# Editing a minibinder against a Streptomyces DUF1579 protein

The target is a DUF1579 domain-containing protein from Streptomyces.

Target sequence: MSGPHDFDFFHGAWEAHHRRRTDFLAPDSDWEEFTSTSRCWALFDGAANIDEIDMPHLGSKGLTLRLFDPRARTWSLSWSSSRTGTLFPPVTGRFEGGRGEFYGDDTLDDENVRVRFVWSGMSETFARWEQAFSRDGGTTWLTNWIMEFRRPSGTTAG

Starting minibinder: SLLYPMSKSALVRIYAYYERLVEEIVSAPPEERGSPEFIEETERLIRRLKRWIKNVKFNGLENDPEMKAKVEIVKERIKILERILELSQ

All structures and binding effects described here are computed, so they are plausible estimates and not measurements.

## 1. Arg48Tyr

Arg48Tyr is predicted to diminish binding. It replaces a positive charge on the binder's second helix with an aromatic ring. Neither version docks convincingly, so contacts cannot explain the difference. The starting design remains the incumbent.

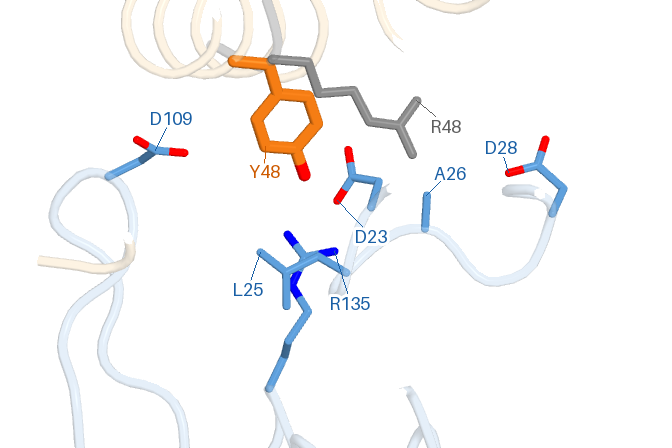
Arg48Tyr near target Asp23 and Asp109, with the old side chain gray, the new one orange and target residues blue. The close-ups each come from a single predicted structure, whose polar contacts are dashed; a bond that most other predictions lack is treated as absent in the text.

## 2. Leu2Glu + Pro5Asp

Leu2Glu + Pro5Asp ranks better and becomes the incumbent. The binder's N-terminal loop, previously without a reliable placement, now settles on the target. Its Asp5 forms a salt bridge with target Arg83, hydrogen-bonds to Ser60 and Ser81, touches Leu58 and bonds through its backbone to Arg20. Binder Glu2 rests on target Leu108 and hydrogen-bonds to the Asp110 backbone, though it lies near the like charges of Asp109 and Asp110. Asp5 looks the better chemical match, but this step cannot divide the credit.

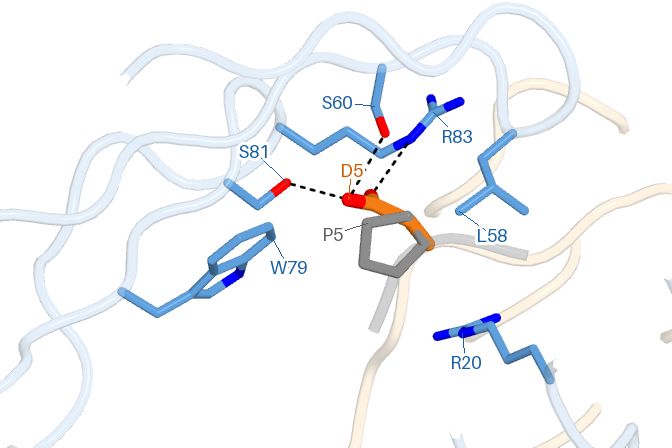
Pro5Asp among target Arg20, Ser60, Ser81 and Arg83.

## 3. Tyr4Asn + Arg44Gln

Tyr4Asn + Arg44Gln is predicted to be strongly deleterious, and the binder loses its defined placement. Its Tyr4 lies against target Phe24 and Leu108 and hydrogen-bonds to Asp106, while its Arg44, on the second helix, sits near the like charge of target Arg135. Losing the ring may outweigh any relief from repulsion, though the edits are not separated.

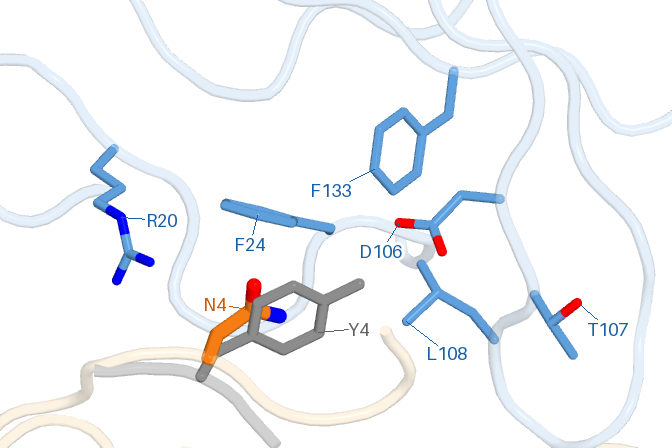
Tyr4Asn beside target Phe24, Asp106 and Leu108.

## 4. Asp5Tyr

Asp5Tyr ranks far worse, leaving no dependable binding mode. A bulky, neutral ring cannot reproduce the aspartate's salt bridge with target Arg83 and probably fits poorly between Ser60 and Ser81.

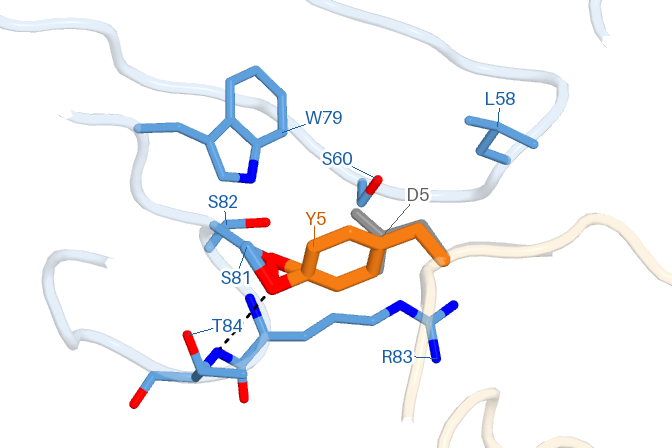
Asp5Tyr with target Ser60, Ser81 and Arg83.

## 5. Arg47Lys + Arg51Phe

Arg47Lys + Arg51Phe is predicted to diminish binding, and docking becomes uncertain. On the incumbent's second helix, Arg47 only grazes target Asp109 and Asp110, while Arg51 forms a salt bridge with Asp109. Lysine keeps its charge and phenylalanine has none, so the lost bridge is the likelier, though unproven, cause.

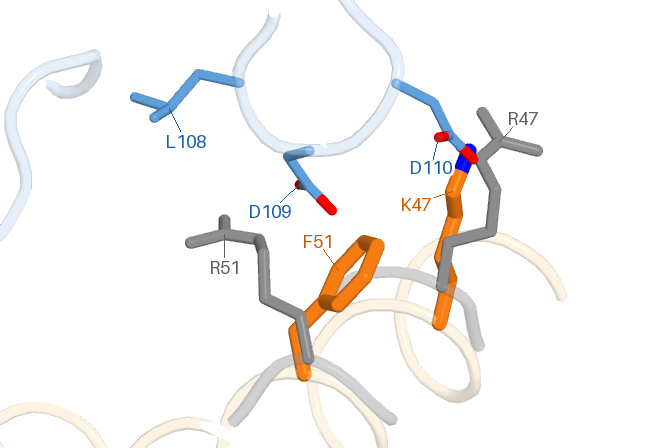
Arg47Lys + Arg51Phe near target Leu108, Asp109 and Asp110.

## 6. Ser1Arg

Ser1Arg is predicted to boost binding greatly and is carried forward. Like serine, the arginine at the binder's tip touches target Phe88 and bonds through its backbone to Asp106, but it adds a backbone-to-backbone hydrogen bond with Thr107. Binder Arg48 also gains a salt bridge with target Asp23. The long, positive side chain may help seat the terminus along this acidic stretch of strand.

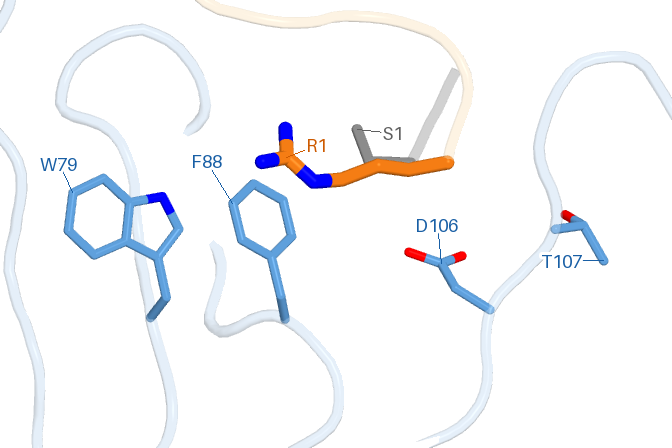
Ser1Arg beside target Phe88, Asp106 and Thr107.

## 7. Ser7Ile + Arg47Glu

With Ser7Ile + Arg47Glu the design ranks far worse and no longer docks reliably. Binder Ser7, in the N-terminal loop, hydrogen-bonds to target Glu32 and His57, which an isoleucine side chain cannot do. Binder Arg47 bonds to the target's Asp109 backbone and leans on Asp110, where glutamate would probably be repelled. Either edit could be responsible.

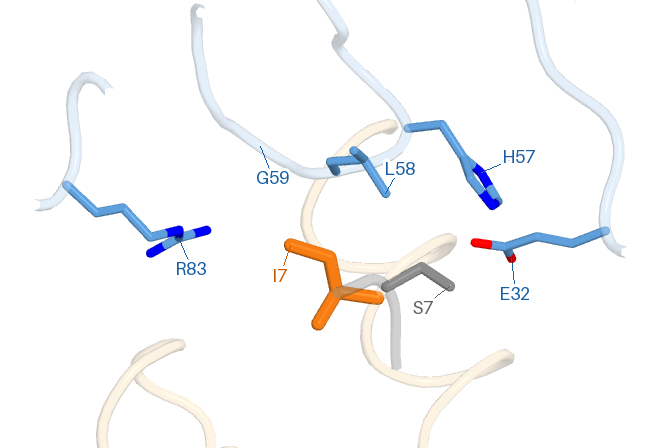
Ser7Ile near target Glu32 and His57, with the variant laid onto the earlier design's pose.

## 8. Asn59Asp

A large predicted loss of binding follows Asn59Asp, and the placement becomes uncertain. The original asparagine, on the binder's second helix, hydrogen-bonds to target Arg83. An acid might seem a natural partner, but Arg83 already pairs with binder Asp5, and another carboxylate may compete with it. The contacts do not settle the question.

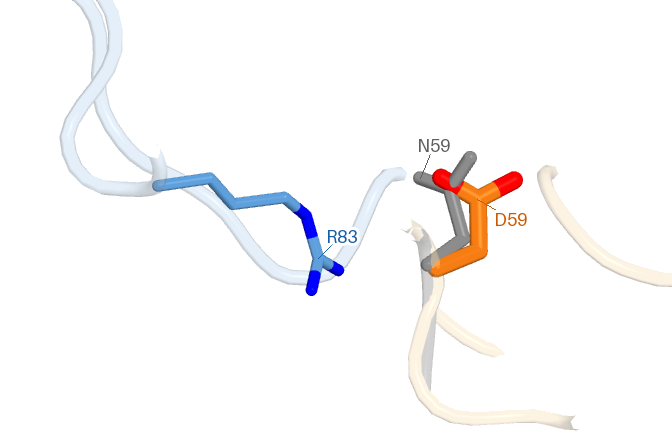
Asn59Asp beside target Arg83, with the variant laid onto the earlier design's pose.

## 9. Ile14Leu

Ile14Leu is predicted to be beneficial, giving a new incumbent. On the binder's first helix, isoleucine touches target Thr22, whereas leucine reaches Asp23 as well. Branching farther from the backbone probably fits this target loop better, and leucine generally favors helices.

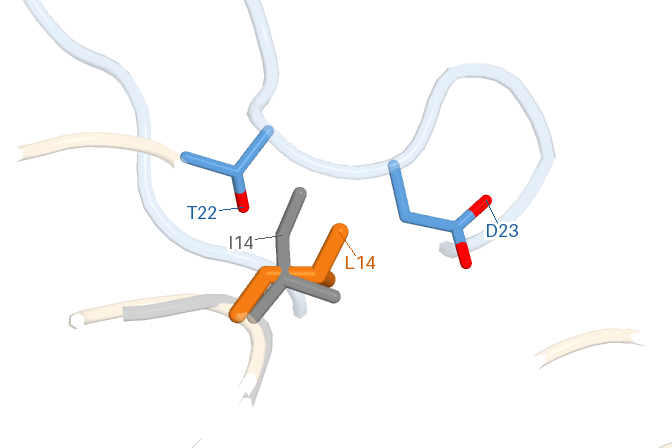
Ile14Leu against target Thr22 and Asp23.

## 10. Asp5Pro

Restoring the starting residue with Asp5Pro is predicted to diminish binding sharply. Proline keeps the backbone bond to target Arg20 and still touches Leu58 and Ser60, but loses the serine hydrogen bonds and the Arg83 salt bridge. Binder Asn59 also loses its bond to Arg83, and binder Arg48 nears the like charge of target Arg135. A new bridge from binder Arg51 to target Asp23 does not compensate. This isolates the value of Asp5 and suggests that filling the site is insufficient without its polar interactions.

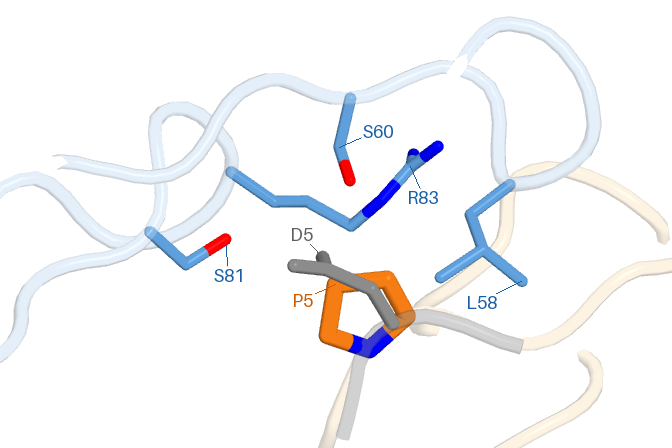
Asp5Pro among target Leu58, Ser60, Ser81 and Arg83.

## 11. Trp52Phe

Trp52Phe is predicted to be neutral, so the incumbent stays. Neither ring makes lasting contact with the target from this spot on the binder's second helix, which probably explains the tolerance.

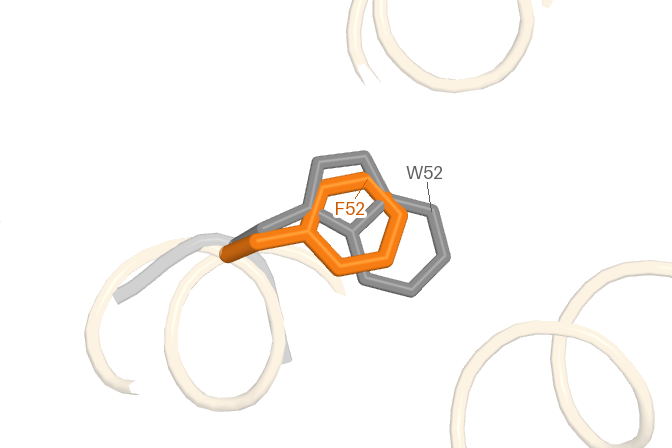
Trp52Phe, with no target residue close enough to draw.

## 12. Asp5Pro + Tyr18Leu

Asp5Pro + Tyr18Leu ranks far worse. Proline again gives up the polar network at target Ser60, Ser81 and Arg83, and leucine on the binder's first helix loses tyrosine's hydrogen bond to target Asp23. Binder Tyr4 gains contacts with target Phe88 and Asp106, while binder Glu2 and Arg47 release the Asp109 backbone. Asp5Pro alone carries a large penalty, so the share of Tyr18Leu is unknown.

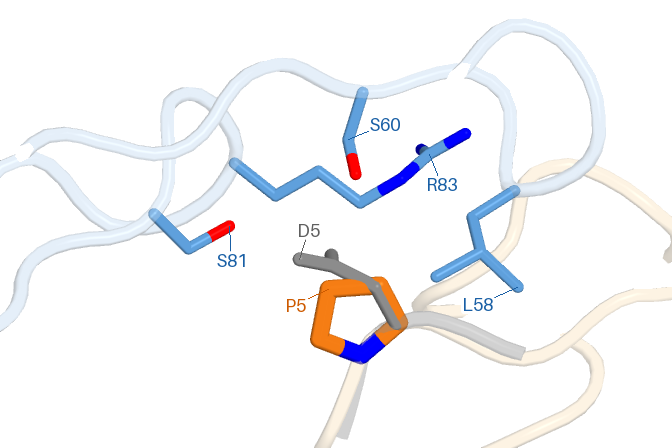
Asp5Pro with target Ser60, Ser81 and Arg83.

## 13. Ser9Arg + Tyr18Asn

The prediction for Ser9Arg + Tyr18Asn is strongly deleterious. On the binder's first helix, Ser9 hydrogen-bonds to target Glu32 and Tyr18 to target Asp23, and neither replacement holds a steady contact. Arginine may be too long despite its complementary charge, and asparagine too short, but their effects are not separated. New salt bridges from binder Arg1 and Arg47 to target Asp106 and Asp110, respectively, do not make up the loss.

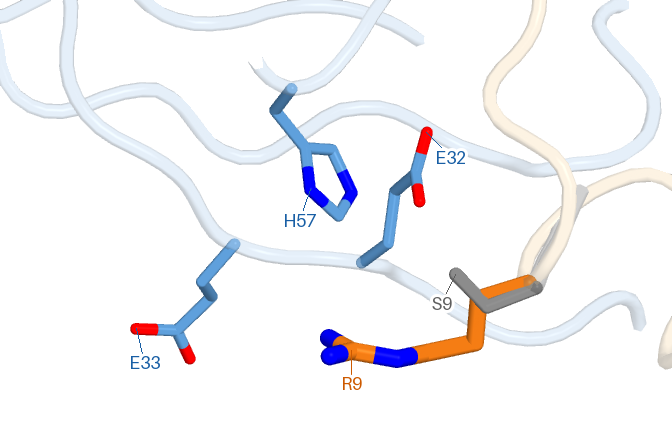
Ser9Arg near target Glu32 and His57.

## 14. Met67Phe

Met67Phe ranks about level with the incumbent and is not kept. Neither side chain engages the target from the binder's third helix. Binder Arg51 gains a salt bridge with target Asp23, without evident benefit.

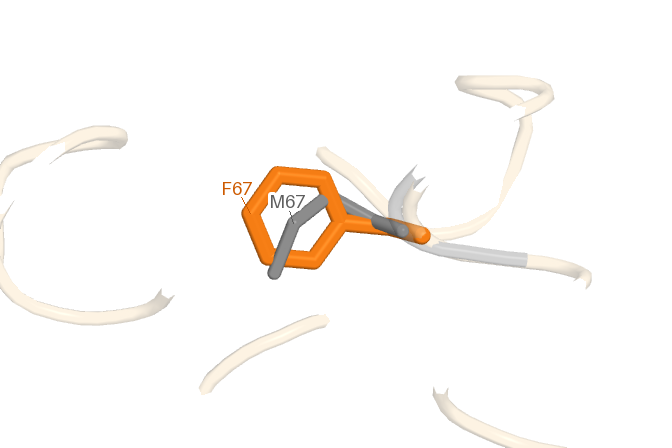
Met67Phe, with no target residue near enough to show.

## 15. Arg13Met

Arg13Met is predicted to diminish binding severely, and the docking is no longer trustworthy. From the binder's first helix, arginine hydrogen-bonds to the backbone of target Trp31. Methionine offers similar reach but no side-chain donor, suggesting that the polar tip matters.

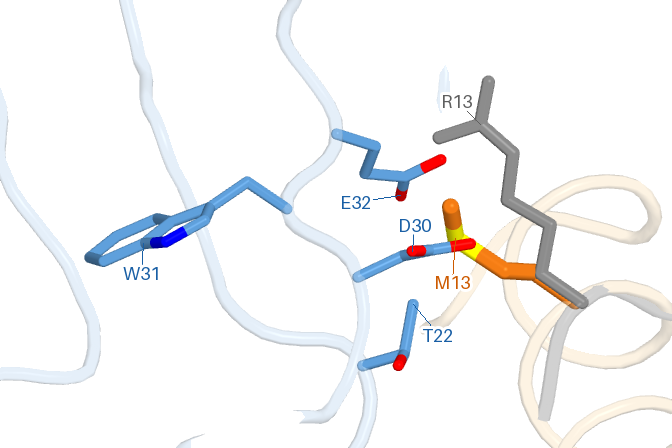
Arg13Met near target Asp30, Trp31 and Glu32, with the variant laid onto the earlier design's pose.

## 16. Arg48Gly

Arg48Gly ranks far worse. Glycine removes the salt bridge with target Asp23 and may loosen the binder's second helix. Binder Arg51 picks up Asp23, but binder Arg47 leaves target Asp109 and Asp110 and approaches the like charge of Arg135. Arginine at position 48 thus appears to help position its neighbors too.

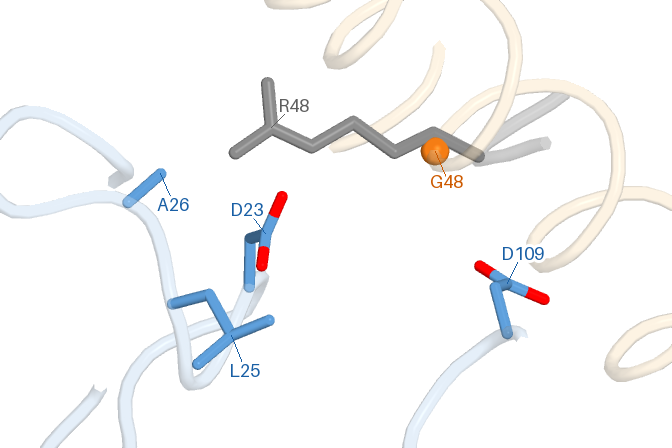
Arg48Gly near target Asp23, Leu25 and Ala26.

## 17. Arg1Pro

Arg1Pro is predicted to be deleterious. Proline still touches target Phe88 but loses the backbone hydrogen bonds to Asp106 and Thr107. Its ring probably restricts how the binder's terminus lies along the strand.

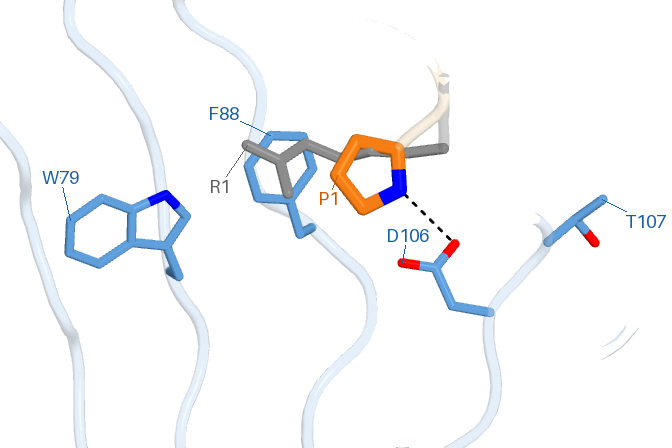
Arg1Pro beside target Phe88, Asp106 and Thr107.

## 18. Phe58Gln

Phe58Gln brings a large drop in predicted binding. Phenylalanine on the binder's second helix lies against target Arg83 and Thr84, which glutamine only brushes. Binder Glu2 also loses its hold on target Leu108 and the Asp109 backbone. A broad, flat ring probably covers this patch better than a flexible amide.

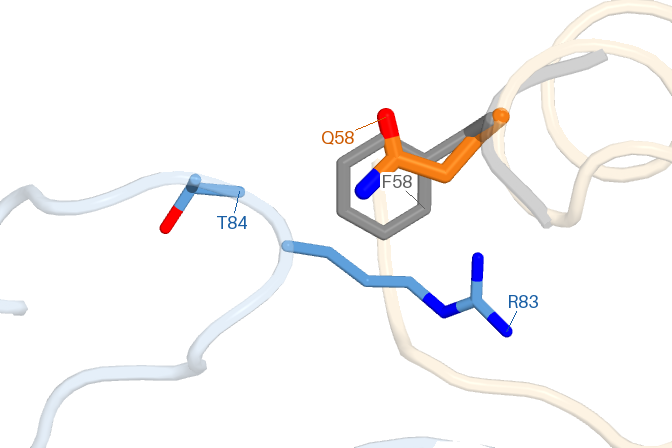
Phe58Gln beside target Arg83 and Thr84.

## What the target favors

The best design is the incumbent from step 9, carrying Ser1Arg + Leu2Glu + Pro5Asp + Ile14Leu. It ranks far better than the start and has a confidently predicted interface.

Final minibinder: RELYDMSKSALVRLYAYYERLVEEIVSAPPEERGSPEFIEETERLIRRLKRWIKNVKFNGLENDPEMKAKVEIVKERIKILERILELSQ

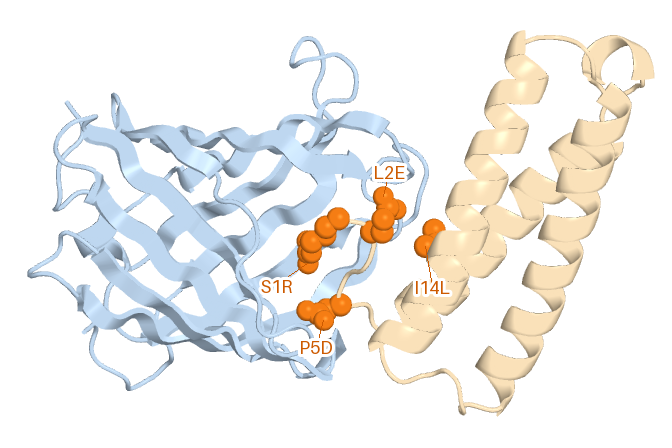
The final complex, with the target pale blue, the binder pale orange and side chains that differ from the start as orange spheres.

The predictions favor a binder anchored by its N-terminal loop. Position 5 wants a short acid that can engage target Ser60, Ser81 and Arg83, while position 1 favors arginine, with its backbone bonded to target Asp106 and Thr107. The benefit of binder Glu2 is never isolated.

On the binder's first helix, the predictions favor Arg13 bonding to the target's Trp31 backbone and Leu14 against Thr22 and Asp23. On the second, they favor Arg48 opposite target Asp23, with an aromatic Phe58 and a neutral Asn59 at target Arg83.

Paired edits give weaker support for keeping binder Tyr4 against target Phe24, Ser7 and Ser9 at target Glu32, Tyr18 at target Asp23, and Arg47 and Arg51 beside the acidic Asp109 loop. Binder Tyr17 contacts target Ala26 and Asp28 but is untested, and positions 52 and 67 tolerate phenylalanine without gain.

The predictions argue against proline at binder positions 1 and 5, tyrosine at 5, an acid at 59, removing the charge at 13 or 48, and giving up the ring at 58. A nearby opposite charge is not in itself a reason to add a charged side chain, especially where a neutral one already makes a hydrogen bond.